The target is a cytoskeleton protein RodZ-like C-terminal domain-containing protein from Alphaproteobacteria, possibly just one domain of it.

Target sequence: MGSANANFDQEINKDINKKIILKLLDDAWIQIKGPNQDIIISKLMKKNEEFILNTYEYYFITTGNAGNVKILIENKNYGKLGKKGEVLNSFKLSEDFNNL

Starting binder, an 82-residue minibinder: MSEEEEALLDEEVRDFIRQFLEYLREEGKENAIKILISIVRRVAEGADEEEARRLIRNVKDETVKGMLRFMIFYLLERRARR

Predicted complex (target, then binder):
């Protein structure tokens, strides 16, 4: 009984605490699409602005300056999304990001 | 605005342009508007990525340059779908 409850709580905590945070190091246009290609955001984001994604799904990010965007996954800093001035088109935010 | 230019300006591109124009006005950088217009025209006329990027090579503001670079990407992507 307690063991089953502990597993249930652990699974809920994993889902709630597993998030991707995009933080802007400087202004940049950001487009994020979900797995069905629906637009979640498409806007100019300002320096220090943050956007939070739950990791239930995978996402595709398109930006005109990948070096202006920092990625944190579960509060770990994975660094800049790319190089300064680099255009990313539908870059998948998932296991492919582990090389930062 | 030519038919070729209009075909490139779908809802997503128009939304980008609207927000970009607002940004340029807020930052006092309206001189970039003519570059934006030139990009739309040149891409509609068949310019490749290298030619389009030459239009922005002297832009010094990295945020504006990044947005113009994204504009070039958006327009070239739309043209390729046609």
């Amino acid at each position: 009984m307690g063991s089953a409850n502990a597993n249930f709580d652990q699974e809920i905590n994993k889902d709630i605490n597993k998030k991707i945070i995009l933080k802007l190091l400087d202004d940049a246009w950001i487009q994020i699409k979900g797995p069905n290609q629906d637009i979640i955001i498409s806007k100019l984001m300002k320096k220090n602005e943050e956007f939070i994604l739950n990791t239930y799904e995978y996402y595709f990010i398109t930006t005109g300056n990948a070096g202006n965007v920092k990625i944190l996954i579960e509060n770990k800093n994975y660094g800049k999304l790319g190089k300064k001035g680099e255009v990313l088109n539908s870059f998948k935010l998932s296991e492919d990001f582990n090389n930062l | 605005m030519s038919e070729e230019e209009e075909a490139l300006l779908d809802e997503e591109v128009r939304d980008f342009i609207r927000q970009f124009l607002e940004y340029l006005r807020e930052e006092g950088k309206e001189n970039a508007i003519k570059i934006l217009i030139s990009i739309v025209r040149r891409v509609a006329e068949g310019a490749d990525e290298e030619e389009a990027r030459r239009l922005i090579r002297n832009v010094k503001d990295e945020t504006v340059k990044g947005m113009l670079r994204f504009m070039i990407f958006y327009l070239l992507e739309r043209r390729a779908r046609r």

The site spans target strands carrying Trp29, Gln31, Leu44 and Val87, along with loop residues such as Ile39, Gly64 and Asn65. The binder meets it with helices 1 and 4. All structures and outcomes here are computed, and none has been confirmed by experiment. Each design makes replacements in the current lead, the best binder so far, and is compared with it.

## Design 1

What do Y23H and F70Y do together? They bring a large predicted loss. In the starting binder, Tyr23 hydrogen-bonds to target Asp27 and lies against Leu44 and Lys46, while binder Phe70 covers target Trp29 and Thr62 through Gly64. The variant cannot be placed reliably. A shorter ring at 23 or an added hydroxyl at 70 could be responsible.

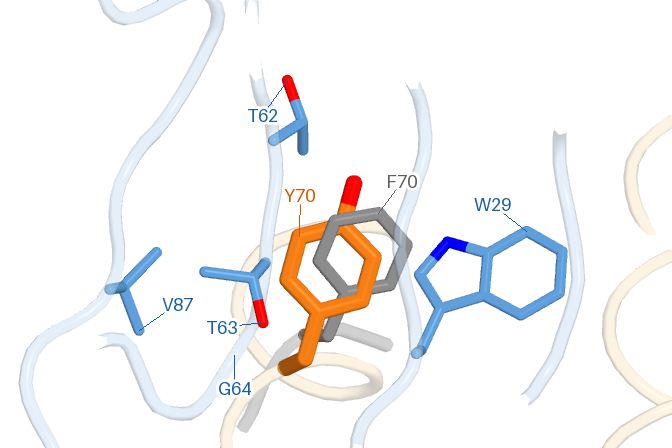
F70Y near target Trp29, Thr62 and Gly64, with the old side chain gray, the new one orange and target residues blue. Dashes in these pictures mark polar contacts in a single prediction; the text counts only contacts that most of the models share.

## Design 2

How does M67S fare? Computed binding drops steeply. Binder Met67 rests on target Leu44, and with serine no dependable binding arrangement emerges. A short, polar side chain probably leaves that hydrophobic surface uncovered.

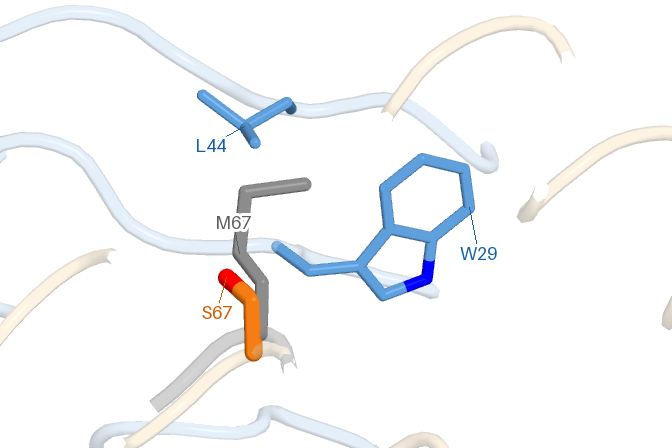
M67S beside target Trp29 and Leu44.

## Design 3

What follows from E62W with Y74D? The pair is predicted to destabilize the complex. Binder Trp62 keeps the glutamate's contact with target Lys84 and adds Gly85, but binder Asp74 loses the tyrosine's hydrogen bond to target Gln31. Binder Arg69, Phe70 and Phe73 also shed some packing. Neither replacement can be blamed alone.

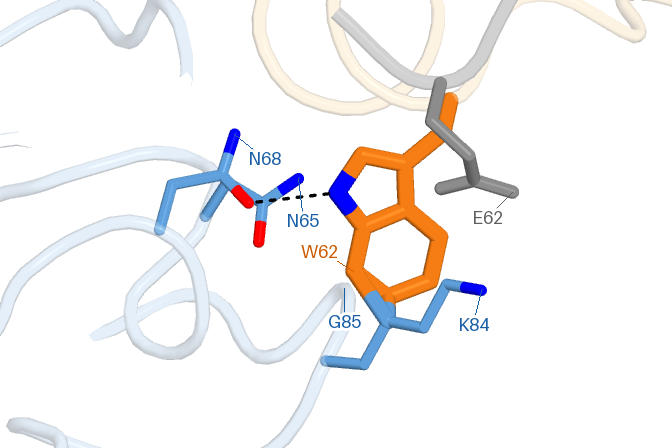
E62W near target Asn65, Lys84 and Gly85.

## Design 4

What about A7E with E12I? This is a better predicted binder and becomes the current lead. Binder position 7 makes no lasting target contact before or after. At 12, isoleucine takes over the glutamate's place against target Ile39, plausibly a better match for a hydrophobic partner, though the replacements are not tested separately. Elsewhere, binder Thr63 gains target Leu44, and binder Tyr23 loses its hydrogen bond to target Asp27.

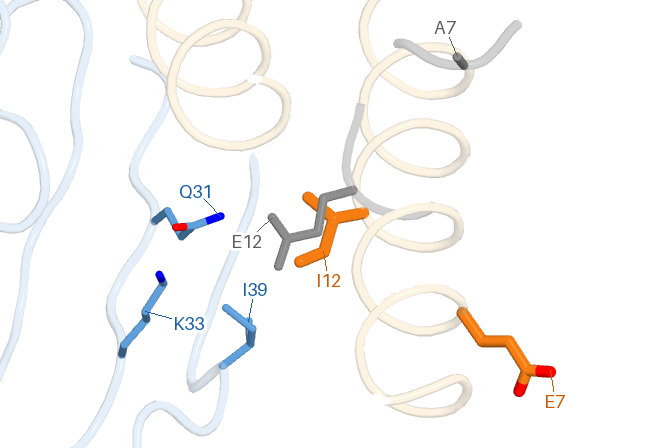
E12I and A7E, with target Gln31, Lys33 and Ile39.

## Design 5

How does Q19E affect the complex? It is predicted to stabilize it, and the current lead now includes it. Like the glutamine, binder Glu19 lies against target Trp29 and Lys43 and hydrogen-bonds to the backbone of Leu44, although the bond to the Ser42 backbone disappears. A negative charge beside the positive Lys43 may account for the gain.

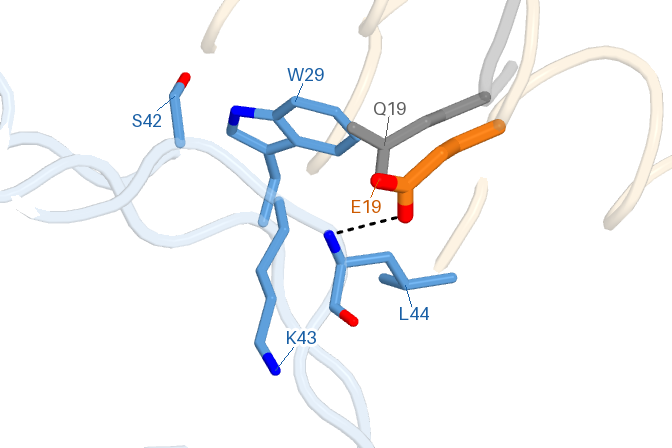
Q19E among target Trp29, Ser42, Lys43 and Leu44.

## Design 6

What happens with R69G? It is computed to be highly unfavorable. Binder Arg69 hydrogen-bonds to the backbone of target Gly64 and packs along Gly64, Gly85 and Val87. With glycine, the binder's position becomes uncertain. Besides removing these contacts, glycine may loosen helix 4, so the loss need not mean that arginine itself is required.

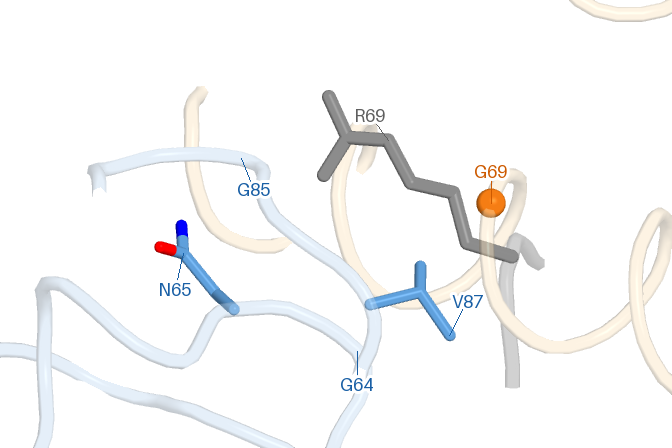
R69G near target Gly64, Asn65, Gly85 and Val87.

## Design 7

What is the effect of F16Y? The result is a much poorer predicted binder. Binder Phe16 sits against target Trp29, and the tyrosine variant has no trustworthy modelled complex. The only addition is a hydroxyl, which suggests that this spot lacks room or a hydrogen-bonding partner for it.

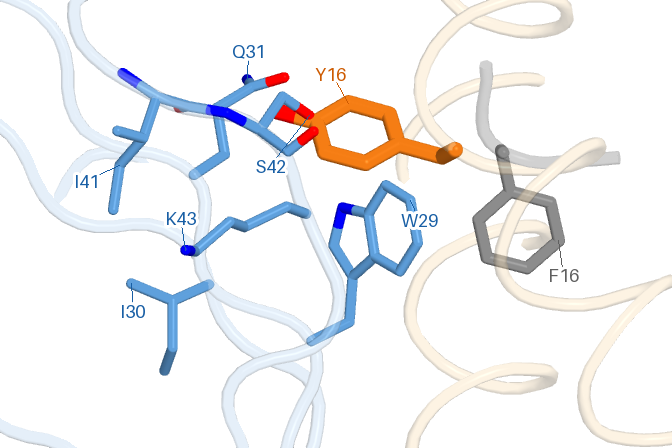
F16Y laid onto the earlier design's pose, near target Trp29, Gln31 and Ser42.

## Design 8

Where does E77Q leave the binder? Computed binding goes down sharply. Binder Glu77 hydrogen-bonds to target Asn89, whereas glutamine only grazes Asn89 and Ser90. The side chains are similar in size, so the charged carboxylate, a stronger hydrogen-bond acceptor, is probably what matters.

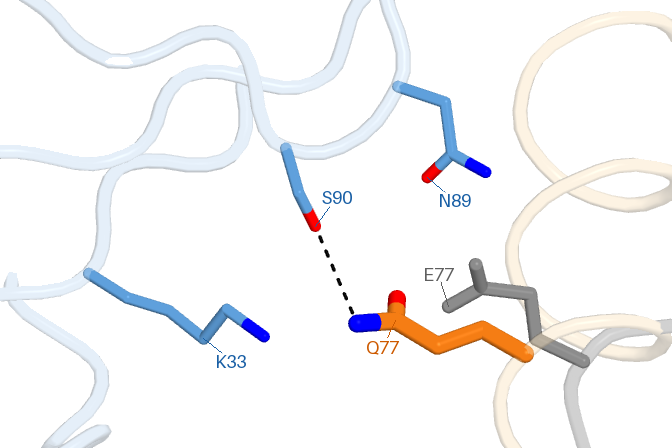
E77Q with target Lys33, Asn89 and Ser90.

## Design 9

What does F73I bring? It gives a predicted gain and joins the current lead. Binder Phe73 packs against target Val87, and isoleucine keeps that contact while also meeting Asn89. The compact, branched side chain may fit this surface more closely than a flat ring.

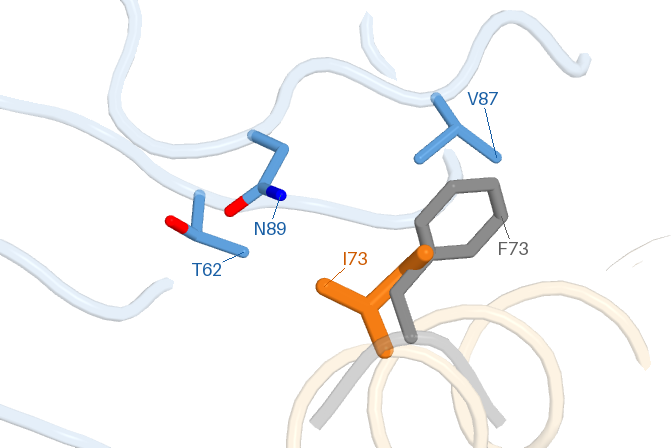
F73I beside target Thr62, Val87 and Asn89.

## Design 10

How do R69A and Y74I work out? Computed binding is essentially unchanged, and the current lead stays. Binder Ala69 gives up the arginine's hydrogen bonds to target Gly64 and Asn65 and merely brushes Val87. Binder position 74 hardly reaches target Gln31 either way.

Other contacts come and go: binder Leu8 gains target Ile39 and binder Tyr23 regains its bond to target Asp27, while binder Glu19 loses its bond to target Leu44. These shifts may offset one another. Alanine also favors helices, which could explain the contrast with glycine at 69, though Y74I clouds the comparison.

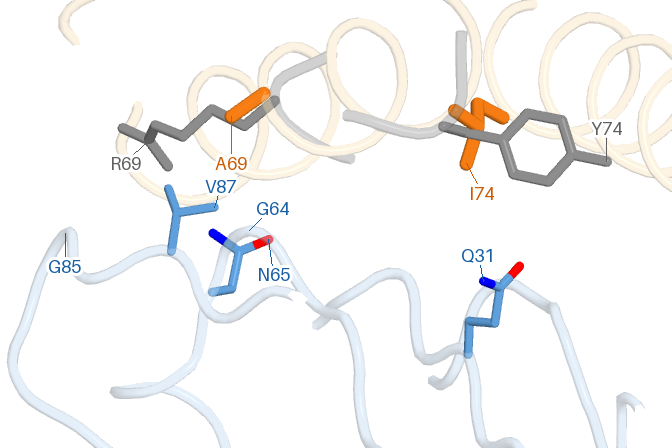
R69A and Y74I, with target Gln31, Gly64, Asn65 and Val87.

## Design 11

What comes of I12M? The predicted loss is large. Binder Ile12 touches target Ile39 and Ser42, but methionine retains only Ile39. Both side chains are hydrophobic, so isoleucine's branched shape seems to count.

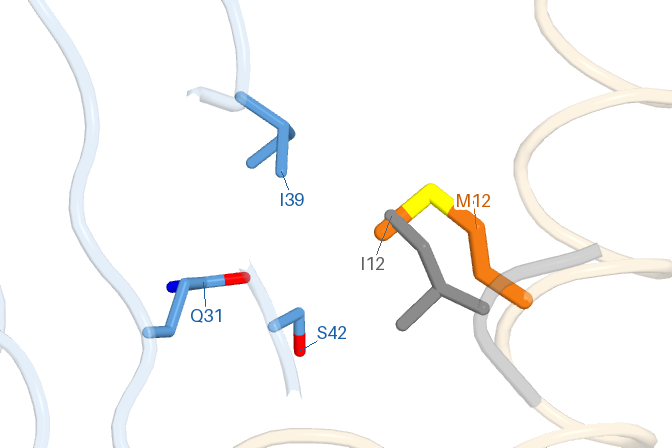
I12M near target Gln31, Ile39 and Ser42.

## Design 12

And I12H? It is predicted to destabilize the complex severely. Binder His12 also keeps target Ile39 and loses Ser42. New hydrogen bonds, from binder Tyr23 to target Asp27 and from the binder's Thr63 backbone to target Asn65, do not compensate. A flat, polar ring probably fits this patch less well than isoleucine.

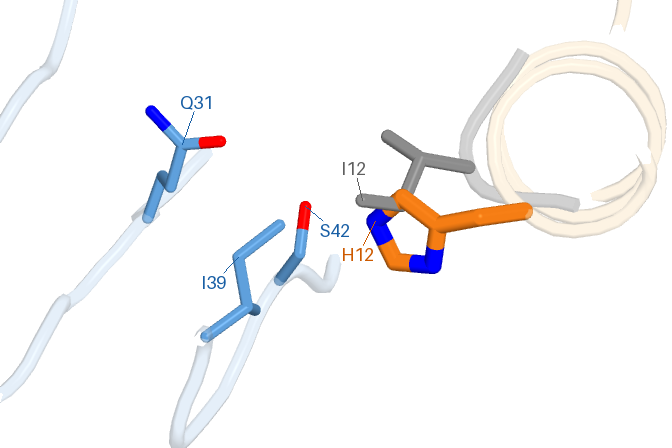
I12H alongside target Gln31, Ile39 and Ser42.

## Design 13

What do E62Q and F70G do? Together they are computed to be very unfavorable, leaving no reliable placement. In the current lead, binder Glu62 contacts target Lys84 and bonds to Asn65 through its own backbone, and binder Phe70 covers target Trp29, Gln31 and Thr62. Losing the ring seems the likelier cause, but the lost charge may contribute.

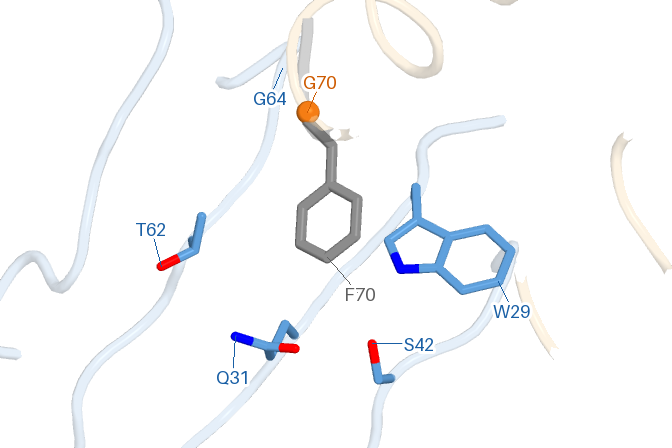
F70G laid onto the earlier design's pose, near target Trp29, Gln31 and Thr62.

## Design 14

How does I12L compare? Computed binding falls a long way. Binder Leu12 holds no consistent target contact, where isoleucine reaches target Ile39 and Ser42. The two are isomers, which again points to shape, in particular branching close to the backbone.

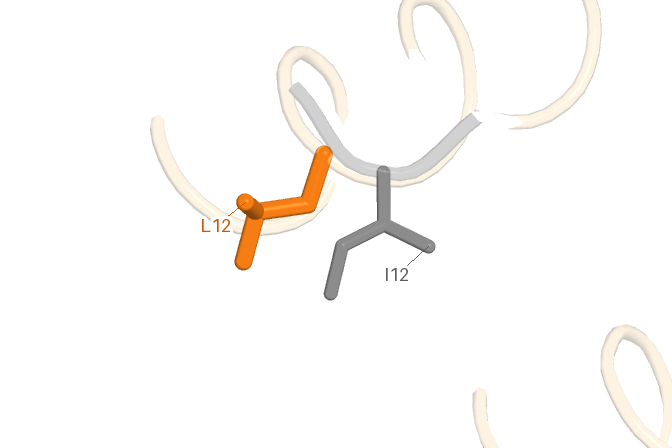
I12L with the old binder laid onto the new pose, and no target residue close enough to be drawn.

## Design 15

What does D15E change? It makes a poorer predicted binder. Aspartate and glutamate at binder position 15 both only skim target Trp29, so the contacts do not explain the difference.

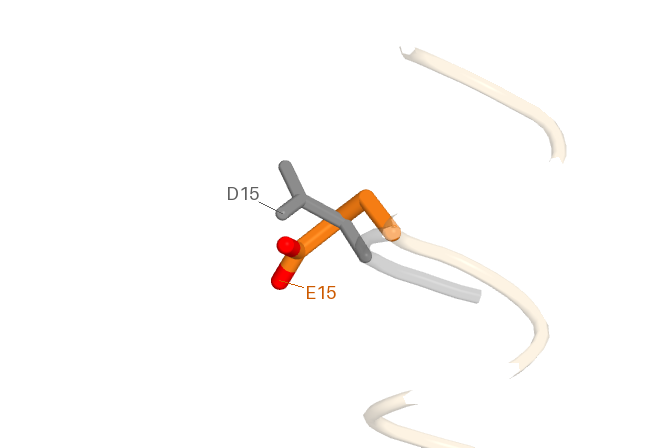
D15E, with no target residue near enough to be drawn.

## Design 16

How does M67S fare in the current lead? Once more the predicted loss is large. Binder Met67 now lies against both target Trp29 and Leu44, and the serine variant again finds no convincing placement. The repeat supports a need for substantial hydrophobic packing here.

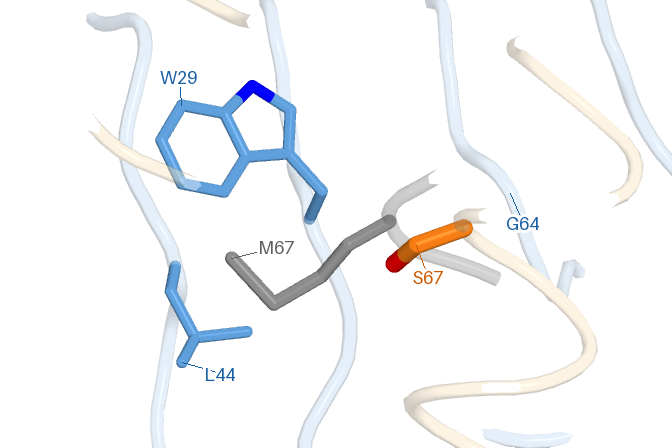
M67S near target Trp29, Leu44 and Gly64.

## Design 17

What results from E19I with F70W? The combination is predicted to destabilize the complex greatly, and its arrangement is uncertain. Binder Ile19 can offer neither a charge to target Lys43 nor a side-chain hydrogen bond to the Leu44 backbone. Binder Trp70 may crowd the space by target Trp29 and Thr62. Either could be the cause.

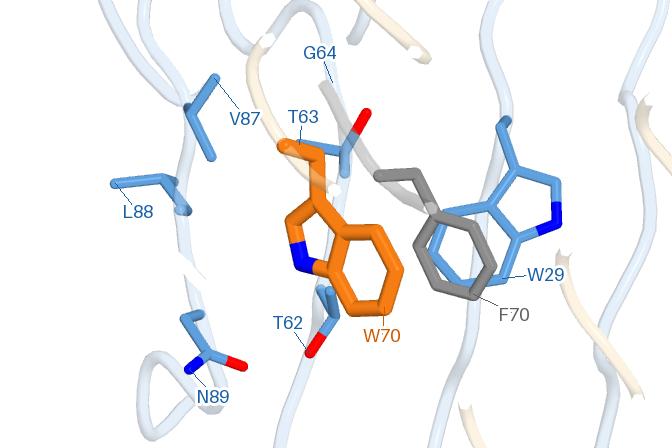
F70W near target Trp29, Thr62, Gly64 and Val87.

## Design 18

What about T63G with M67L? Computed binding goes down heavily, with no well-defined complex. In the current lead, binder Thr63 meets target Asp27, and binder Met67 spans target Trp29 and Leu44. Glycine removes a side chain and may weaken the helix, while leucine may lack methionine's reach. Their effects cannot be separated.

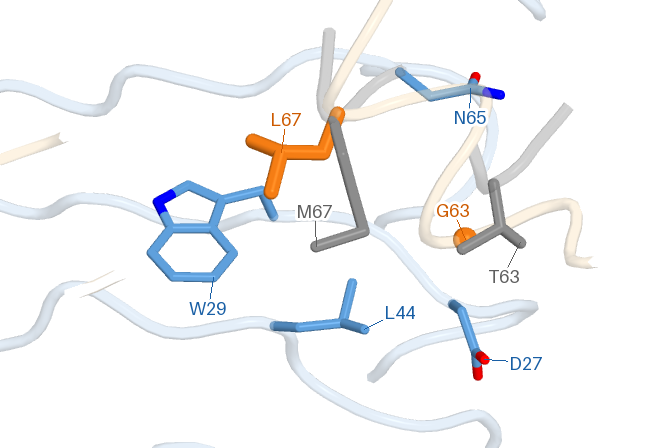
T63G and M67L, with target Asp27, Trp29, Leu44 and Asn65.

## What this target wants

The best overall is design 9, carrying A7E, E12I, Q19E and F73I. It is a far better predicted binder than the start, and its interface is modelled with confidence.

Final sequence: MSEEEEELLDEIVRDFIREFLEYLREEGKENAIKILISIVRRVAEGADEEEARRLIRNVKDETVKGMLRFMIIYLLERRARR

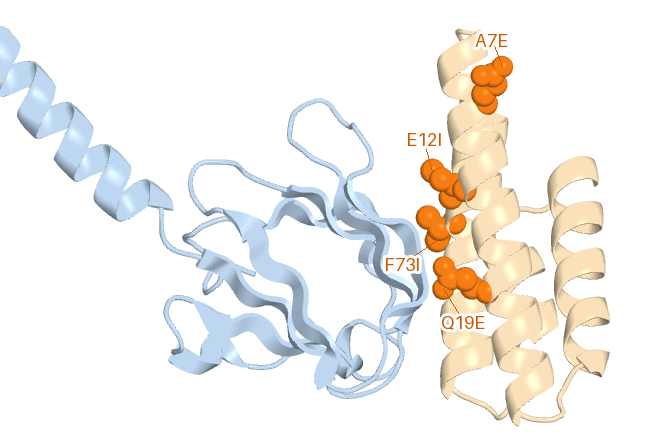
The final complex, with the target pale blue, the binder pale orange and side chains that differ from the start as orange spheres.

The predictions favor hydrophobic packing around target Trp29 and Leu44, supplied by binder Phe16, Met67 and Phe70, with Tyr23 alongside. The evidence for 23 and 70 comes only from paired replacements. They also favor isoleucine at binder position 12, against target Ile39 and Ser42, and at 73, against target Val87 and Asn89.

Among polar contacts, the predictions prefer glutamate to glutamine at binder position 19, by target Lys43 and the Leu44 backbone, and at 77, by target Asn89. Binder Arg69 engages the target's Gly64 loop, yet alanine there is tolerated together with Y74I. Binder Arg81 sits near the like charge of target Lys33, a possible weakness that remains untested.

In the binder, the predictions argue against serine at 67, tyrosine at 16, glutamate at 15, and methionine, histidine or leucine at 12. Every design that puts glycine into helix 4 also shows a large predicted loss.